# A nanobody against an acyl carrier protein

Target, an acyl carrier protein from Sphingomonadales: MTRDIESVVVEAIRKVAKLVDRDTALTRDTALIEEQLLDSIELLQLVMELEKAYGIEIPLEELAPENFADIGALARLVCRHLGGRAPER

Starting nanobody: QVQLVESGGGLVQAGGSLRLSCAASGSIASYNLEGWYRQAPGKQRELVAAISRGGGTVYADSVKGRFTISRDNAKNTVYLQMNSLKPGDTAVYYCNLLNLNLFSLDNYWGQGTQVTVSS

The site is mostly helical. The target offers nonpolar side chains, including Ile41, Leu43, Leu44, Met48, Leu60 and Leu63, alongside Ser40 and the charged Asp39, Lys52, Glu57 and Glu61.

Every structure and binding effect here is predicted; none is measured. Each candidate edits the working design, the best nanobody so far. Numbering runs sequentially along each chain, rather than by an antibody scheme.

## The CDR3 loop and its neighbours

The starting nanobody has no reliable placement on the target, so its contacts are unknown. Does leucine in place of Phe103 improve predicted binding?

Prediction: No, it is roughly neutral. Placement remains uncertain, and the edit is dropped.

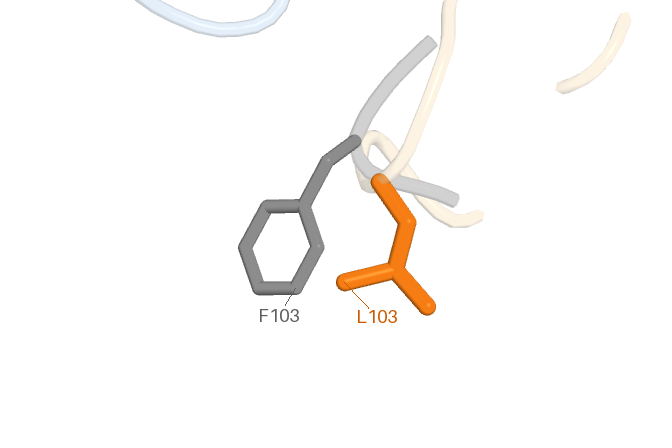
Leucine (orange) in place of Phe103 (gray), old binder overlaid on the new pose, with no target residue (blue elsewhere) near enough to draw. Dashes in these pictures mark polar contacts in a single prediction; the text goes by what most predictions agree on, which may be fewer bonds.

Could arginine in place of Asn101, together with leucine in place of Phe103, give the target a stronger predicted partner?

Prediction: No, an equivalent one. There are still no dependable contacts to interpret, and the starting design stays.

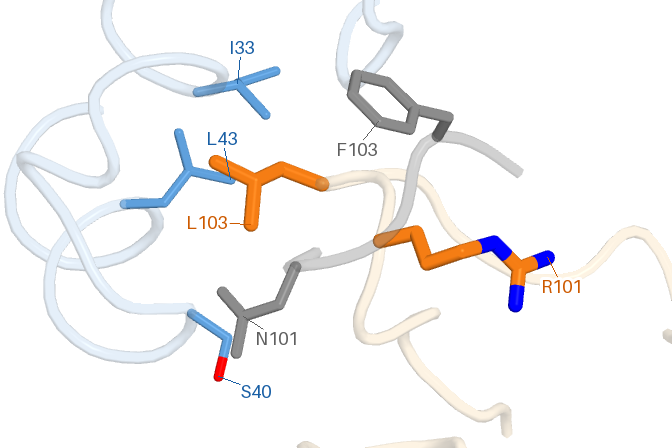
Arg101 and Leu103 with target Ile33, Ser40 and Leu43, old binder overlaid.

With arginine in place of Ala50 in CDR2 and alanine in place of Leu102 in CDR3, is modelled binding tighter or looser?

Prediction: Looser. Without a settled placement the cause is unclear, and neither edit is kept.

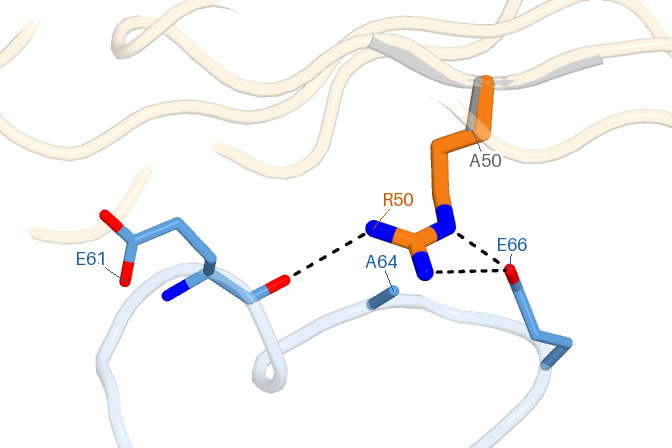
Arginine in place of Ala50 with target Glu61, Ala64 and Glu66, old binder overlaid.

Which is expected to bind more tightly, the working design or a candidate with tyrosine in place of Asn107 in CDR3?

Prediction: The candidate, which becomes the working design. Tyr107 rests against target Leu60, and its broad ring probably supplies a nonpolar anchor that asparagine cannot.

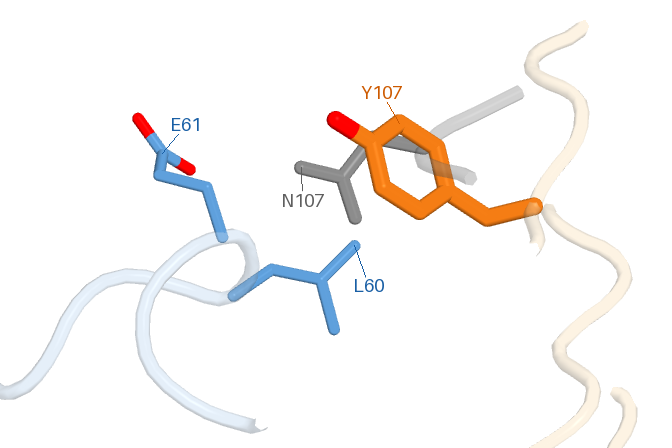
Tyrosine in place of Asn107 beside target Leu60 and Glu61.

## The loops facing target Ile41 and Leu63

Binder Asn32 (CDR1), Gly56 (CDR2) and Ser104 (CDR3) now graze target Ser40, Ile41 and Pro65 respectively, while binder Leu105 meets target Glu61, Leu63 and Ala64. Does predicted binding improve with tyrosine in place of Asn32, leucine in place of Gly56, phenylalanine in place of Ser104 and valine in place of Leu105?

Prediction: No, it becomes far worse, and reliable placement is lost. Added bulk or shorter reach at 105 may be responsible, but the edits cannot be separated.

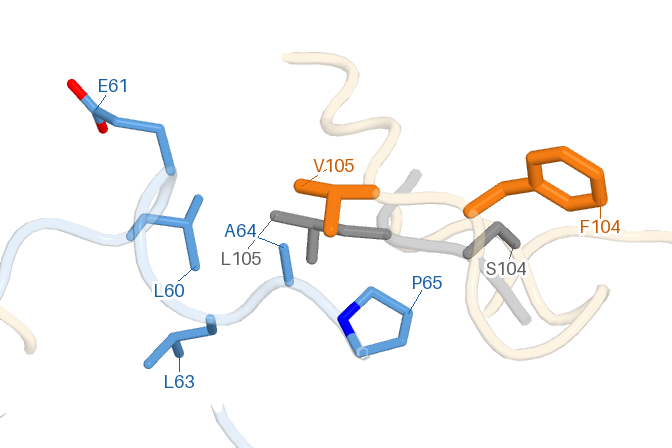
Val105 and Phe104, overlaid on the earlier pose, with target Leu60, Glu61, Leu63, Ala64 and Pro65.

Would aspartate in place of Gly56, which only brushes target Ile41, make a stronger modelled partner?

Prediction: Yes, a stronger one, and the edit is kept. Asp56 lies against target Ile41, and this packing may outweigh repulsion from the nearby target Asp39.

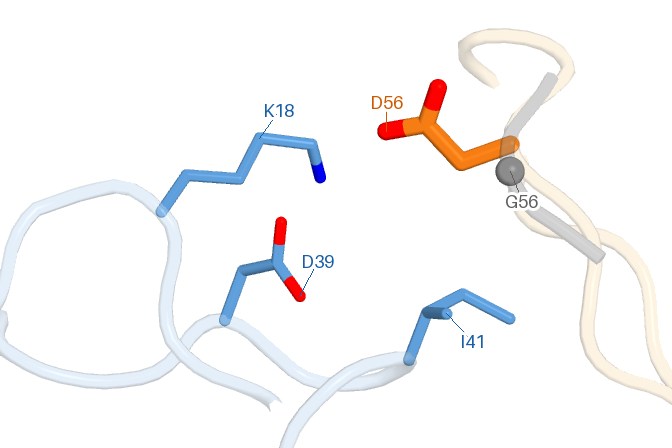
Aspartate in place of Gly56 with target Lys18, Asp39 and Ile41.

In CDR3, Leu100 contacts target Leu43, Leu44 and Leu63, and Leu105 contacts target Glu61, Leu63 and Ala64. Binder Asn101 skims target Ile33 and Pro65, and Phe103 skims that same proline. Is predicted binding tighter or looser with valine in place of Leu100, leucine in place of Asn101, alanine in place of Phe103 and phenylalanine in place of Leu105?

Prediction: Tighter, and all four carry forward. Leu101 covers target Leu38, Asp39 and Leu43, Phe105 adds target Pro65, and Val100 meets target Ser40 and Leu63. Ala103 stays marginal. Binder Tyr37 gains target Leu60, while binder Leu102 loses target Ile33. Wider nonpolar coverage plausibly helps, though no single edit can take credit.

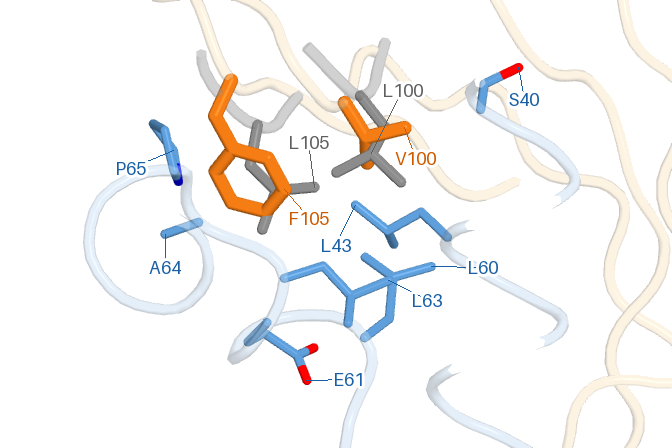
Phe105 and Val100 with target Ser40, Leu43, Leu63 and Pro65.

Binder Asp56 sits against target Ile41, near the like-charged Asp39. Which should bind more tightly in the model, the working design or a candidate with tyrosine in place of Asp56?

Prediction: The working design, by far. The candidate has no dependable placement, suggesting that a large ring fits poorly here even though it removes the repulsion.

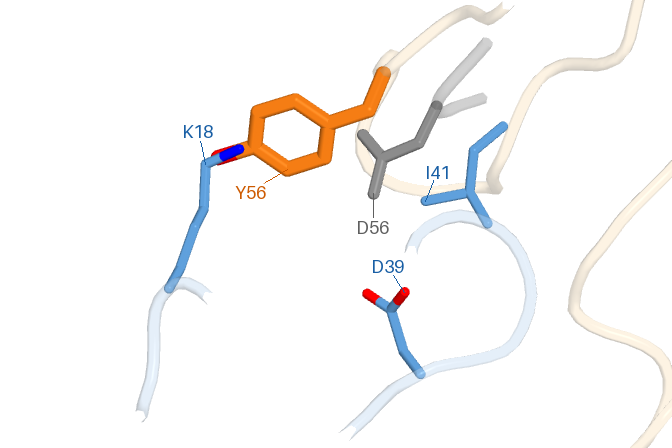
Tyrosine in place of Asp56 with target Lys18, Asp39 and Ile41.

Binder Phe105 spans target Glu61 and Leu63 through Pro65, while Tyr107 touches target Leu60 and Glu61. Do tyrosine in place of Phe105 and phenylalanine in place of Tyr107 improve computed binding?

Prediction: No, they make it far worse. Tyr105 hydrogen-bonds to the backbone of target Leu63 but leaves Glu61 and Pro65, and binder Phe107 holds no lasting contact. The lost packing apparently outweighs gains elsewhere, including a hydrogen bond from binder Asn32 to target Ser40.

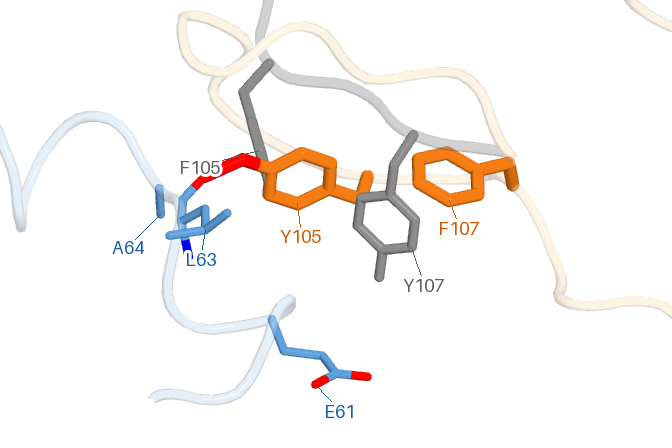
Tyr105 and Phe107 with target Glu61, Leu63 and Ala64, old binder overlaid.

## CDR1 and CDR2

In CDR2, Ile51 grazes target Ile41 and Asp56 presses against it. Could tyrosine in place of Ile51 and serine in place of Asp56 yield a stronger predicted partner?

Prediction: No, a much weaker one, with uncertain placement. Tyrosine may disturb the loop's support, or serine may give up useful packing.

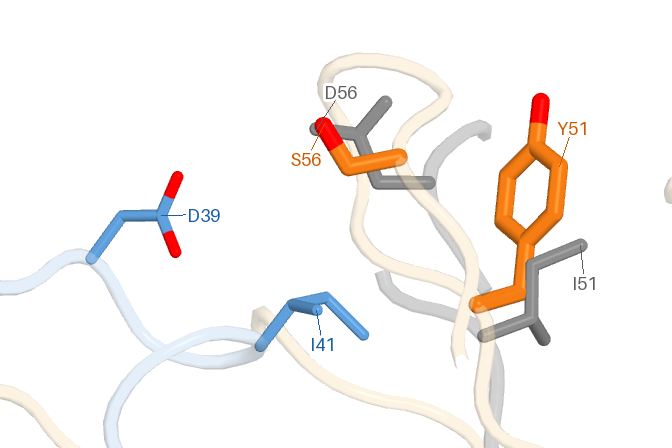
Ser56 and Tyr51 with target Asp39 and Ile41.

In CDR1, Asn32 brushes target Ser40, and Leu33 covers target Ser40, Ile41 and Leu44. Binder Asp56 and, faintly, Thr57 touch target Ile41. Is modelled binding tighter or looser with phenylalanine in place of Asn32, threonine in place of Leu33, methionine in place of Asp56 and valine in place of Thr57?

Prediction: Looser, so the working design stands. Thr33 hydrogen-bonds to target Ser40 but loses Ile41 and Leu44. On the binder, Phe32 finds no stable contact, Met56 and Val57 only skim the target, and framework contacts shift. Thinner packing around target Ile41 is a likely cost.

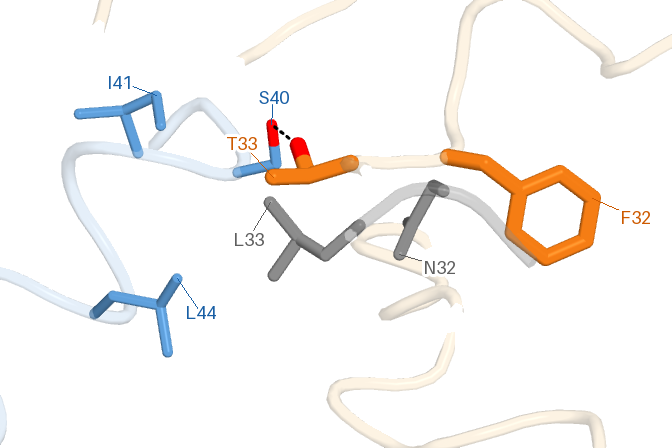
Thr33 and Phe32 with target Ser40, Ile41 and Leu44.

## Around target Leu43 and Leu44

In CDR3, Leu98 contacts target Leu60, and Leu102 hardly reaches target Pro65. Which is predicted to bind more tightly, the working design or a candidate with alanine in place of both Leu98 and Leu102?

Prediction: The candidate, and both edits are adopted. Ala98 has no steady contact and Ala102 remains peripheral. Binder Asn32 gains a backbone hydrogen bond to target Ser40 and Val100 gains target Leu43, although Leu33 loses target Ile41. Less bulk may let neighbouring residues settle better.

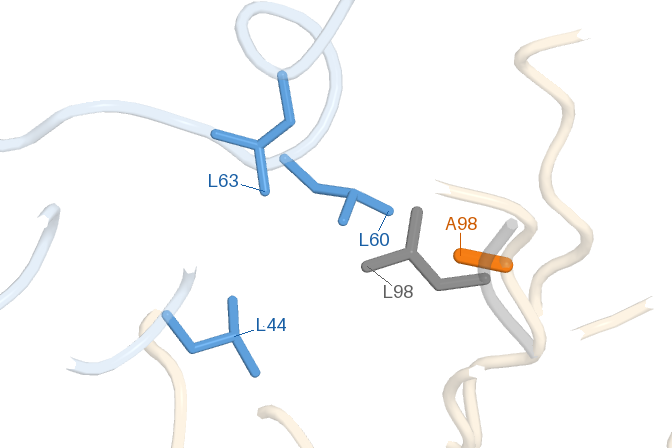
Alanine in place of Leu98 with target Leu44, Leu60 and Leu63.

Binder Leu101 covers target Leu38, Asp39 and Leu43, and Phe105 covers target Leu63 through Pro65. Binder Tyr59 (CDR2) and Ala103 graze target Met48 and Pro65 respectively. Does predicted binding improve with methionine in place of Tyr59, phenylalanine in place of Leu101, arginine in place of Ala103 and tyrosine in place of Phe105?

Prediction: No, it gets far worse. Phe101 reaches a wider patch, and both new rings belong to residues that hydrogen-bond to the target backbone. However, binder Asn32 and Val100 lose target Ser40, and framework Glu46 approaches the like-charged target Glu57. The new contacts may come at the expense of overall fit.

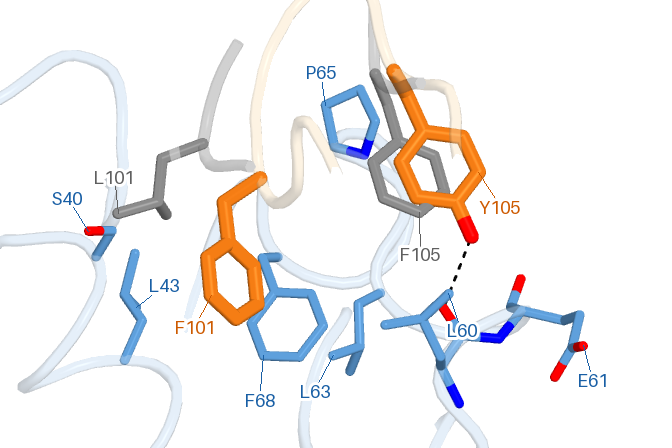
Phe101 and Tyr105 with target Ser40, Leu43, Leu60, Glu61, Leu63 and Phe68.

In CDR2, Val58 contacts target Ile41, Leu44, Gln45 and Met48. Binder Leu101 and Phe105 hold their patches around target Leu43 and Ala64, while Asp106 has no lasting contact. Would alanine in place of Val58, arginine in place of Leu101, leucine in place of Phe105 and glutamate in place of Asp106 make a stronger computed partner?

Prediction: No, a far weaker one. Ala58 retains only target Ile41, and Arg101 merely brushes target Ile33. Leu105 keeps its patch and Glu106 stays free, so lost packing at 58 and 101 seems the likeliest cause.

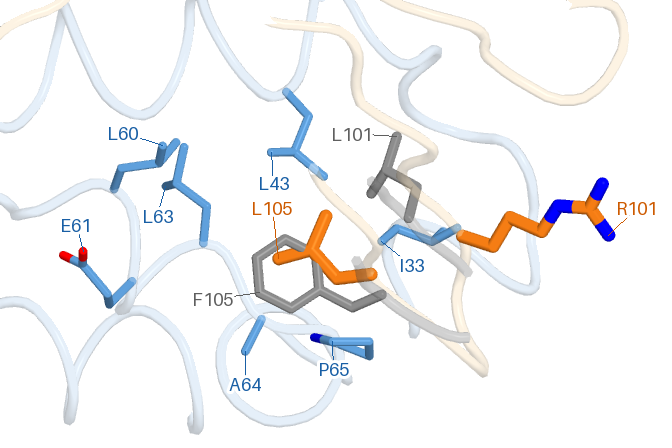
Leu105 and Arg101 with target Ile33, Leu43, Leu63, Ala64 and Pro65.

Binder Leu33 lies against target Ser40 and Leu44. With tyrosine in place of Leu33, is expected binding tighter or looser?

Prediction: Much looser. Tyr33 keeps target Leu44 but loses Ser40, while binder Asn32 and Val100 gain some packing. The ring may be too bulky, though these modest shifts hardly explain so large a drop.

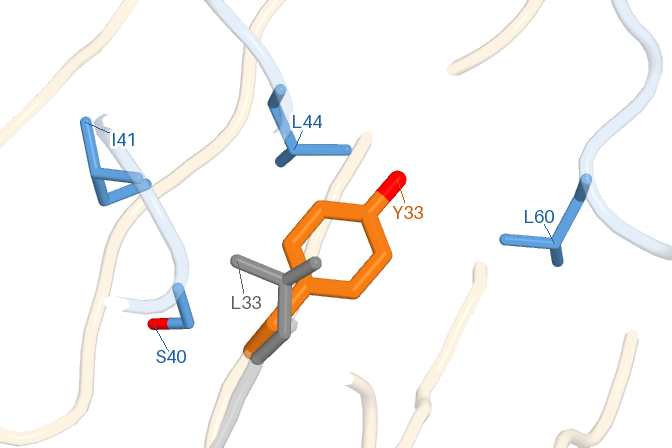
Tyrosine in place of Leu33 with target Ser40, Ile41, Leu44 and Leu60.

Binder Leu101 still covers target Leu38, Asp39 and Leu43. Which is modelled to bind more tightly, the working design or a candidate with serine in place of Leu101?

Prediction: The working design. Ser101 only grazes target Ile33 and Pro65, and binder Val100 loses target Ser40 and Leu43. Despite new contacts elsewhere, a small polar side chain seems unable to replace leucine's packing.

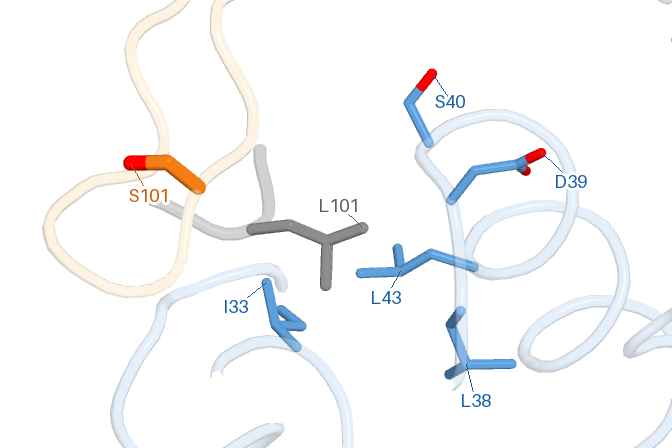
Serine in place of Leu101 with target Ile33, Leu38, Asp39, Ser40 and Leu43.

## The whole interface

The best design, predicted to bind far better than the start, is: QVQLVESGGGLVQAGGSLRLSCAASGSIASYNLEGWYRQAPGKQRELVAAISRGGDTVYADSVKGRFTISRDNAKNTVYLQMNSLKPGDTAVYYCNLANVLAASFDYYWGQGTQVTVSS

It carries the new residues Asp56, Ala98, Val100, Leu101, Ala102, Ala103, Phe105 and Tyr107, and its interface is modelled with confidence.

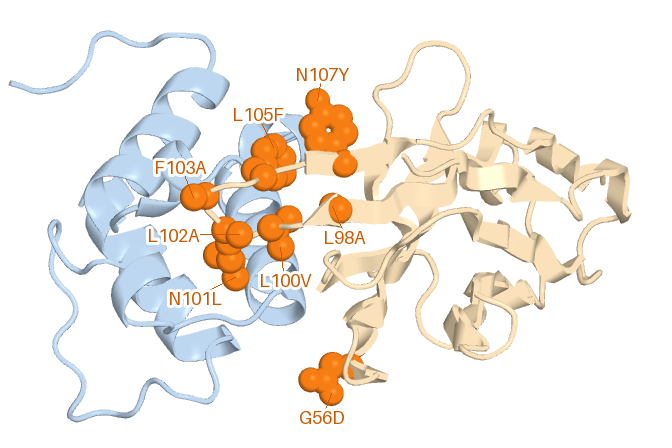
The final complex, target pale blue and binder pale orange, with side chains that differ from the start as orange spheres.

The predictions favor well-sized nonpolar side chains across two target patches. Around target Ile41, Leu43, Leu44 and Met48, the binder uses aliphatic Leu33, Leu47, Val58, Val100 and Leu101. From target Leu60 to Pro65, it uses aromatic Tyr37, Phe105, Tyr107 and Trp109. Aspartate is favored at binder position 56 despite the neighbouring negative charge, as are paired alanines at 98 and 102. Polar support comes from binder Asn32 bonding to target Ser40 and a salt bridge between binder Asp61 and target Lys52.

The predictions argue against tyrosine at binder positions 33 or 56, serine at 101, and swapping the rings at 105 and 107. Extra hydrogen bonds do not rescue the candidates that give up established packing.